The target is nitrate reductase from unclassified Deltaproteobacteria.

Target sequence: MQDSSTYFKIVSLLLQYPDDAYIRVLPELVSAVGHLHPGRERTAIEAFLTEVKNRKAIQLQERYTAAFDLNPSTTLNMTYHKWGDGEKRAAALTRLQRIYMGAGYERETGELPDYLPLMLEFMASVPEAQQFETIRQCLKGLETVVDRLRQIAPPYAELLNPLVDIFRDRTAAGIE

Starting nanobody, numbered sequentially along the chain: EVQLVESGGGLVQAGGSLRLSCVASGINVLLNWMAWYRQPPGNERDWVATIFLLDETYADSVKGRFTVSRDNAKNTLYLQMNSLEPEDTATYYCWDQDNEIWGQGTLVTVSS

Here is the predicted structure of the unmutated complex.
Amino acid sequence: MQDSSTYFKIVSLLLQYPDDAYIRVLPELVSAVGHLHPGRERTAIEAFLTEVKNRKAIQLQERYTAAFDLNPSTTLNMTYHKWGDGEKRAAALTRLQRIYMGAGYERETGELPDYLPLMLEFMASVPEAQQFETIRQCLKGLETVVDRLRQIAPPYAELLNPLVDIFRDRTAAGIE
Amino acid sequence: EVQLVESGGGLVQAGGSLRLSCVASGINVLLNWMAWYRQPPGNERDWVATIFLLDETYADSVKGRFTVSRDNAKNTLYLQMNSLEPEDTATYYCWDQDNEIWGQGTLVTVSS
Repeated sequence: MQDSSTYFKIVSLLLQYPDDAYIRVLPELVSAVGHLHPGRERTAIEAFLTEVKNRKAIQLQERYTAAFDLNPSTTLNMTYHKWGDGEKRAAALTRLQRIYMGAGYERETGELPDYLPLMLEFMASVPEAQQFETIRQCLKGLETVVDRLRQIAPPYAELLNPLVDIFRDRTAAGIE
Repeated sequence: EVQLVESGGGLVQAGGSLRLSCVASGINVLLNWMAWYRQPPGNERDWVATIFLLDETYADSVKGRFTVSRDNAKNTLYLQMNSLEPEDTATYYCWDQDNEIWGQGTLVTVSS
């Protein structure tokens, strides 16, 4: 059975800092990707893996740092893009944390609740969560972040394109 | 069709080690949410460990002693059990969460 949960989990991993375990899994993912259902999600994962599979760890690490640690306009803390730093963001983080707690989702991590890899892992574990209003609100800035990534880290932008389609606002729903 | 076949159980003294295997067919163990459960005699099945891609989680009672892993080329899931205690005595089951399929189990007996 293939669904967006598998896509969310793989993307959650691939958006994390490229440590030794990350590097070790890449060849295994390349070998396994053909077992995913054909579609945009599989294509995005394949493209990312093709681009990164033969790169040295330091190259991947430097790109990650430049894209996500050193550039606030593409940070993976998703509520920042909508609300900046301030009272509204703090409220959004609190609502998101309550959603995790209400679903029994407990992770001991140093990351804030709006860290995209964490949000993706949550949605992979609780598939109905992608329909939650708070989740969708936190991800409304995703398309803008992906547009910026096309300039500074195109492989990440390509990986995230299917996610943009999933969380596009009312305009995407009207295209039907 | 999905099948899971466990092996590697047996009798071991407290403090010993065993490695359990779960050979899968009809699924891809890398791409499925796979887990180990155990059922002590006369009790319900208890969760032991889960593995999906690089994410491994463990029940508190086994952290630091048990390690879940897989060999993707052999489509096989493993459970390495070290520092075994009599309380670890149980039938151990491989579980495929995506298809909700159990293996038939392999018995582990830890003597004091």

However plausible they seem, the structures and binding effects described here are computed predictions, not measurements.

## Mutant 1: positions 33, 52 and 99

The binder's tryptophan 33 changes to phenylalanine in CDR1, phenylalanine 52 to methionine in CDR2, and asparagine 99 to serine in CDR3. Computed binding goes down, so the starting design remains the baseline.

Originally, Trp33 grazes target Lys9 and Ser125, Phe52 rests against that same lysine, and Asn99 has no stable partner. The mutant cannot be placed reliably on the target, and no single replacement can be blamed.

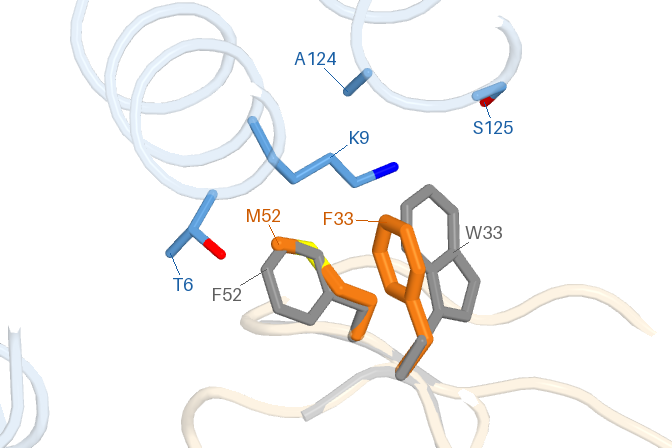
Tryptophan 33 to phenylalanine and phenylalanine 52 to methionine are overlaid on the baseline pose, with old side chains gray, new ones orange, and target Thr6, Lys9, Ala124 and Ser125 blue. The close-ups each come from a single predicted structure, whose polar contacts are dashed; the description keeps to bonds found in a majority of the models.

## Mutant 2: positions 33, 53 and 100

Tryptophan 33 to phenylalanine now accompanies leucine 53 to glycine in CDR2 and glutamate 100 to aspartate in CDR3. Computed binding holds roughly level, and the baseline stays.

Phe33 settles against target Lys9, Glu121, Ala124 and Ser125. Gly53, however, only skims target Leu13, where leucine lay against both Leu13 and Lys9. Binder position 100 remains unengaged. Gains and losses may cancel, although contacts also change elsewhere.

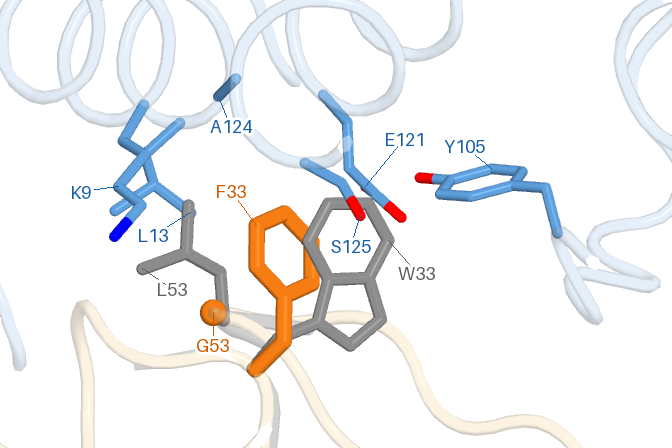
Tryptophan 33 to phenylalanine and leucine 53 to glycine appear near target Lys9, Leu13, Glu121 and Ser125, with the old binder overlaid on the new pose.

## Mutant 3: position 28

Changing asparagine 28 to aspartate in CDR1 sends computed binding down.

Asn28 makes only glancing contact with target Ala32 and His35, and the mutant has no dependable pose. The side chains are similar in size, so the new negative charge may be responsible, but these light contacts do not explain the loss.

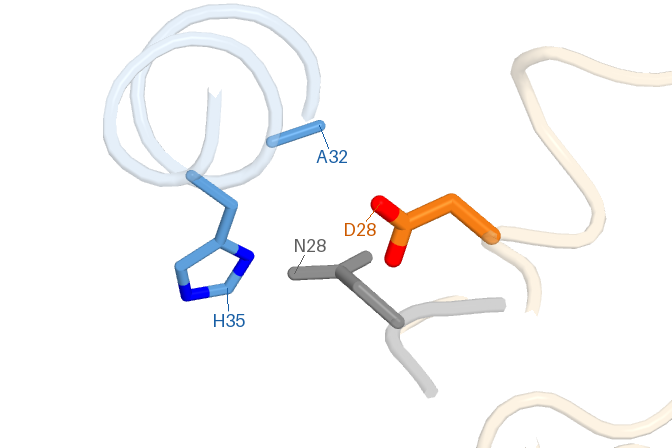
Asparagine 28 to aspartate is shown beside target Ala32 and His35.

## Mutant 4: position 54

The replacement is leucine 54 to phenylalanine in CDR2. Computed binding goes down, and leucine stays.

Leu54 sits against a nonpolar patch formed by target Leu13, Ala21 and Val25. Phenylalanine is also hydrophobic, yet yields no convincing complex. Its larger, rigid ring probably fits these helical residues less well than a branched aliphatic chain.

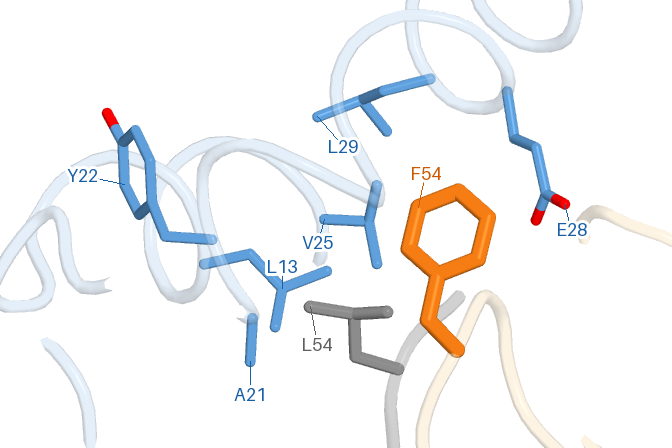
Leucine 54 to phenylalanine is shown among target Leu13, Ala21, Tyr22 and Val25.

## Mutant 5: positions 55, 56 and 97

This mutant combines aspartate 55 to serine and glutamate 56 to threonine in CDR2 with glutamine 97 to lysine in CDR3. Computed binding goes up, and all three enter the baseline.

Asp55 held a negative charge close to target Glu121, whereas neutral Ser55 lightly touches target Arg107. Binder position 56 has no lasting contact before or after, and Lys97 just reaches target Ser125. Binder Leu31 loses contact with target Ala32. Relief of charge repulsion is a likely explanation, though no replacement is tested alone.

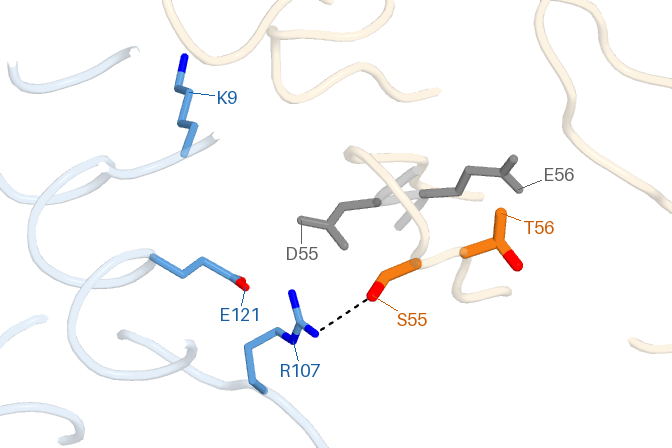
Aspartate 55 to serine and glutamate 56 to threonine appear with target Lys9, Arg107 and Glu121.

## Mutant 6: positions 31, 53 and 54

Leucine 31 changes to tyrosine in CDR1, along with leucine 53 to methionine and leucine 54 to tyrosine in CDR2. Computed binding goes down sharply.

In the baseline, the Leu31 backbone hydrogen-bonds to target Lys9, while Leu53 and Leu54 together cover target Lys9, Leu13, Ala21, Tyr22 and Val25. No trustworthy pose emerges for the mutant. Added bulk may crowd this surface, but the individual effects cannot be separated.

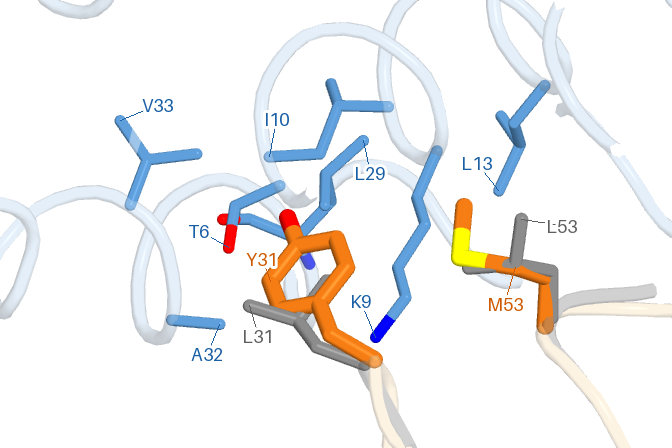
Leucine 31 to tyrosine and leucine 53 to methionine are overlaid on the baseline pose near target Lys9, Ile10, Leu13 and Ala32.

## Mutant 7: position 55

With serine 55 changed to tryptophan in CDR2, computed binding goes down.

Ser55 only brushes target Arg107, but a light contact need not mean spare room. The mutant's placement is uncertain, possibly because the indole ring is too large for the site.

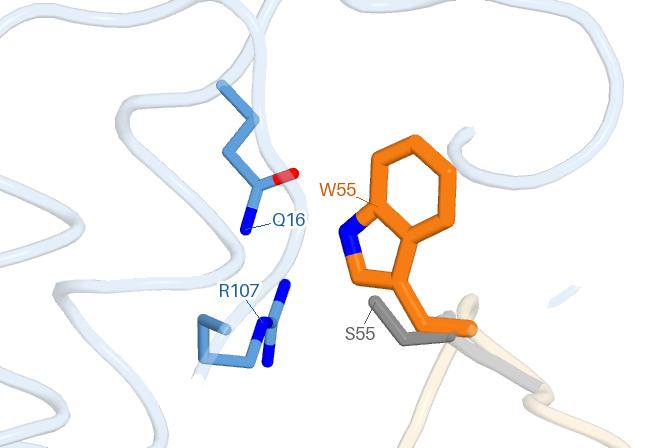
Serine 55 to tryptophan is overlaid on the baseline pose beside target Gln16 and Arg107.

## Mutant 8: position 53

Leucine 53 to tyrosine, in CDR2, takes computed binding far down.

Leu53 nestles against target Leu13 and Lys9, whose long hydrocarbon stem can also serve as a nonpolar surface. With tyrosine, no clear binding arrangement is found. A long aromatic side chain with a polar tip presumably suits this space poorly.

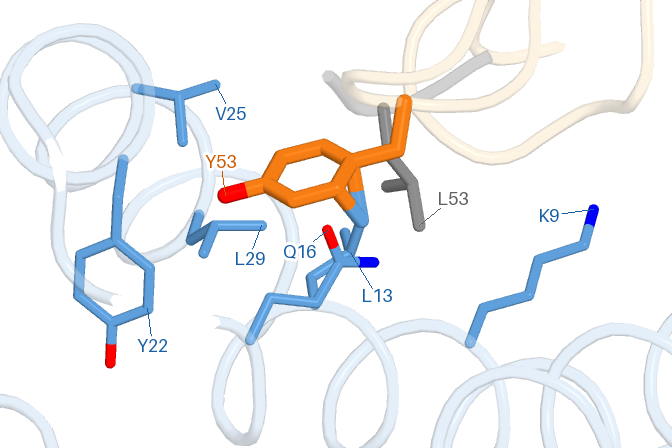
Leucine 53 to tyrosine is shown with target Lys9, Leu13, Gln16 and Tyr22.

## Mutant 9: position 52

The replacement is phenylalanine 52 to valine in CDR2. Computed binding goes up, making this mutant the baseline.

Phe52 lay against target Lys9 and Glu121, and valine here keeps only the lysine contact. Meanwhile, binder Leu31 regains target Ala32, and binder Trp33 closes onto Lys9. The smaller side chain seems to let neighboring residues seat better.

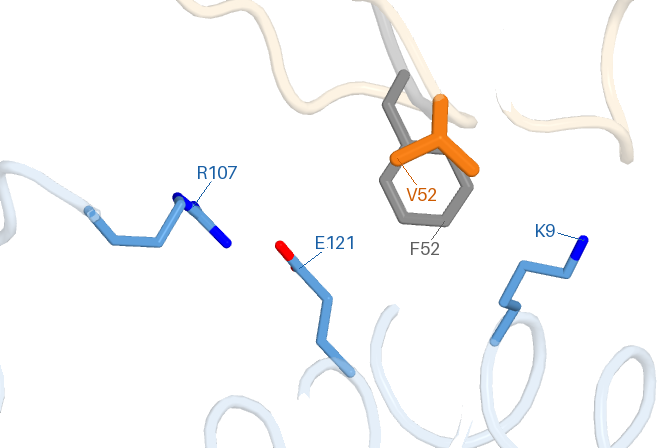
Phenylalanine 52 to valine appears with target Lys9, Arg107 and Glu121.

## Mutant 10: position 98

When aspartate 98 changes to glycine in CDR3, computed binding goes down steeply.

Asp98 forms a salt bridge with target Lys9, complementing the nonpolar contacts around that residue. Glycine removes the charge, and the mutant lacks a well-defined pose. The lost ion pair is the likeliest cause, though greater loop flexibility could contribute.

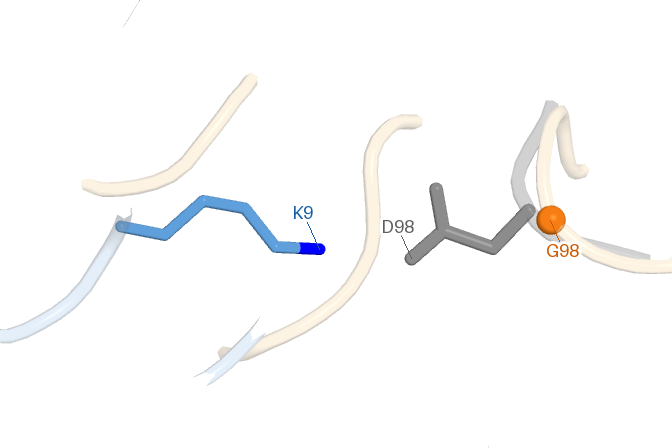
Aspartate 98 to glycine is overlaid on the baseline pose beside target Lys9.

## Mutant 11: tyrosine at position 31

Leucine 31 to tyrosine is now tried alone. Computed binding goes down by a wide margin.

Leu31 fits against target Ile10 and Ala32 while its backbone hydrogen-bonds to target Lys9. Tyrosine by itself is enough to leave the pose unresolved, suggesting that this nonpolar site cannot accommodate its ring or hydroxyl.

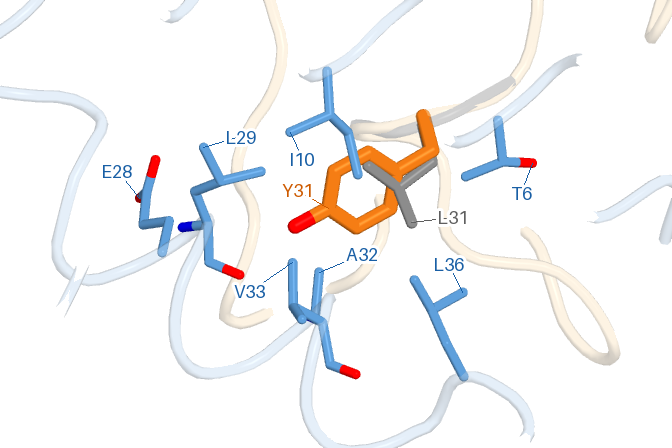
Leucine 31 to tyrosine is overlaid on the baseline pose among target Ile10, Leu29, Ala32 and Leu36.

## Mutant 12: alanine at position 31

Changing leucine 31 to alanine drives computed binding far down.

Alanine could in principle keep the backbone hydrogen bond, but its methyl group is probably too short to bridge target Ile10 and Ala32. No reliable complex is obtained. The site apparently needs to be filled as well as uncrowded.

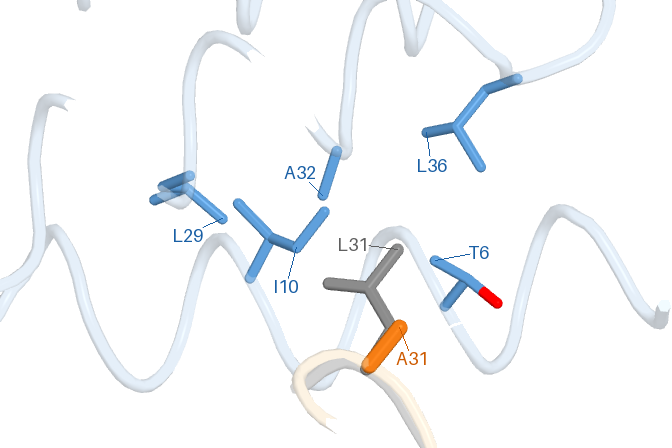
Leucine 31 to alanine is overlaid on the baseline pose among target Ile10, Leu29 and Ala32.

## Mutant 13: position 33

Tryptophan 33 to phenylalanine is now tried alone. Computed binding goes up sharply, and the replacement joins the baseline.

Phe33 keeps tryptophan's contacts with target Lys9, Glu121 and Ser125 and adds Ala124, although binder Leu30 loses target Val25. The smaller ring plausibly sits more snugly against the helices. Mutants 1 and 2 carry the same replacement without a net gain, so their other replacements or their earlier baseline may mask its benefit.

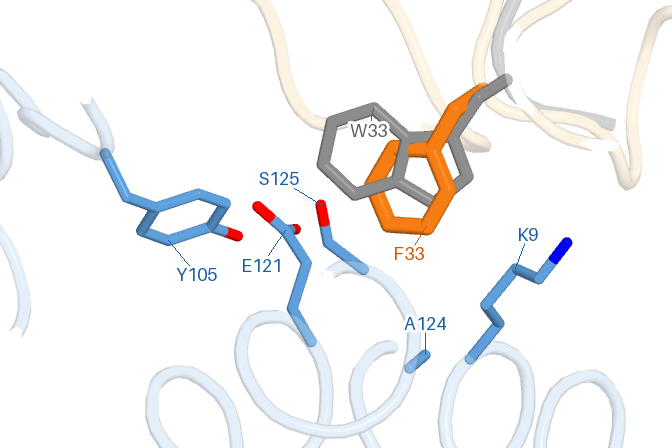
Tryptophan 33 to phenylalanine is shown with target Lys9, Glu121, Ala124 and Ser125.

## Mutant 14: phenylalanine at position 31

With leucine 31 changed to phenylalanine, computed binding goes down steeply.

Phe31 preserves the backbone hydrogen bond to target Lys9, still meets target Ile10 and Ala32, and also reaches Leu29. However, the binder shifts: its Val52 leaves target Lys9 and its Lys97 leaves target Ser125. The ring seems to gain local contact at the expense of the wider fit. Together with tyrosine and alanine, this points to a need for leucine's size and shape.

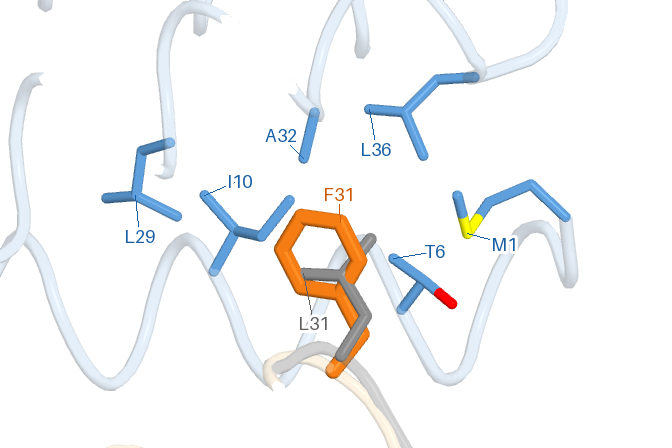
Leucine 31 to phenylalanine appears among target Ile10, Leu29, Ala32 and Leu36.

## Mutant 15: positions 54, 55 and 58

Leucine 54 to asparagine, serine 55 to glycine and tyrosine 58 to leucine are combined in CDR2. Computed binding goes far down, and the baseline stands.

Asn54 trades the nonpolar patch for hydrogen bonds with target Gln16 and, through backbone, Arg107. Gly55 loses the hydrogen bonds that Ser55 makes in this baseline to target Arg107 and Glu121. Leu58 grazes target Glu108, where tyrosine had no steady partner. Among other changes, binder Leu30 and Asn72 both lose target Glu28. The new polar contacts apparently fail to compensate, though each replacement's share is unknown.

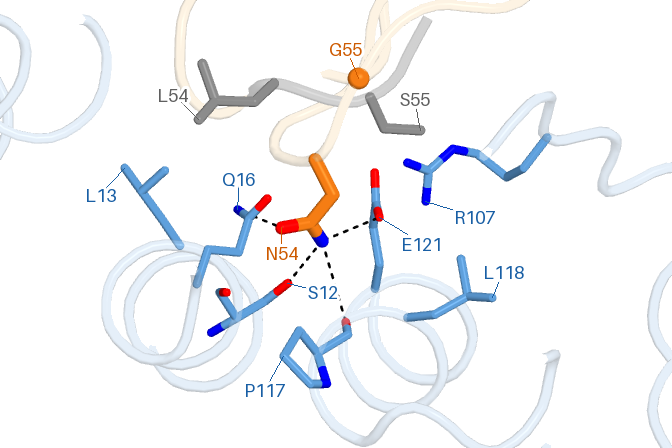
Leucine 54 to asparagine and serine 55 to glycine appear near target Leu13, Gln16, Arg107 and Glu121, with the old binder overlaid on the new pose.

## What the predictions favor

The best design is mutant 13, whose computed binding is far above that of the start. It carries tryptophan 33 to phenylalanine, phenylalanine 52 to valine, aspartate 55 to serine, glutamate 56 to threonine and glutamine 97 to lysine.

Final sequence: EVQLVESGGGLVQAGGSLRLSCVASGINVLLNFMAWYRQPPGNERDWVATIVLLSTTYADSVKGRFTVSRDNAKNTLYLQMNSLEPEDTATYYCWDKDNEIWGQGTLVTVSS

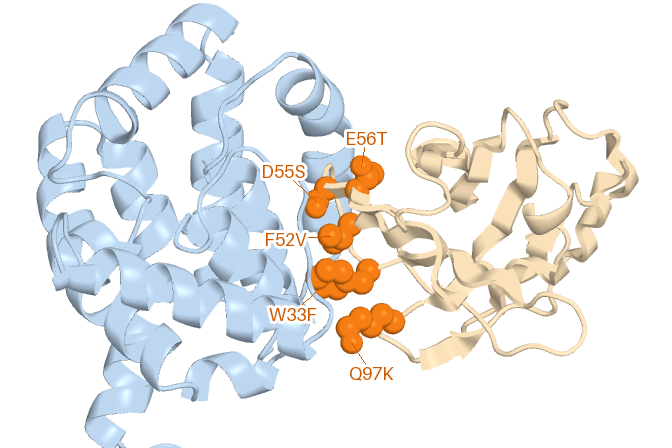
The final complex shows the target in pale blue and the binder in pale orange, with side chains that differ from the start as orange spheres.

The confidently modelled interface centers on target Lys9. The binder surrounds it with Phe33, Val52 and Leu53, hydrogen-bonds to it through the Leu31 backbone, and pairs its charge with Asp98. Nearby, binder Leu30 and Asn72 engage target Glu28.

The predictions favor hydrophobic side chains of closely matched size: leucine at binder positions 31, 53 and 54, facing target Ile10, Leu13, Ala21, Val25 and Ala32, with phenylalanine over tryptophan at position 33 and valine over phenylalanine at 52. They also favor keeping aspartate at 98 and, less certainly, a small neutral hydrogen-bonding residue at 55, near target Glu121.

They disfavor aromatic side chains at binder positions 31, 53, 54 and 55, alanine at 31, glycine at 98, and aspartate at 28 and probably at 55. On this surface, predicted binding appears to depend more on fit than on added bulk.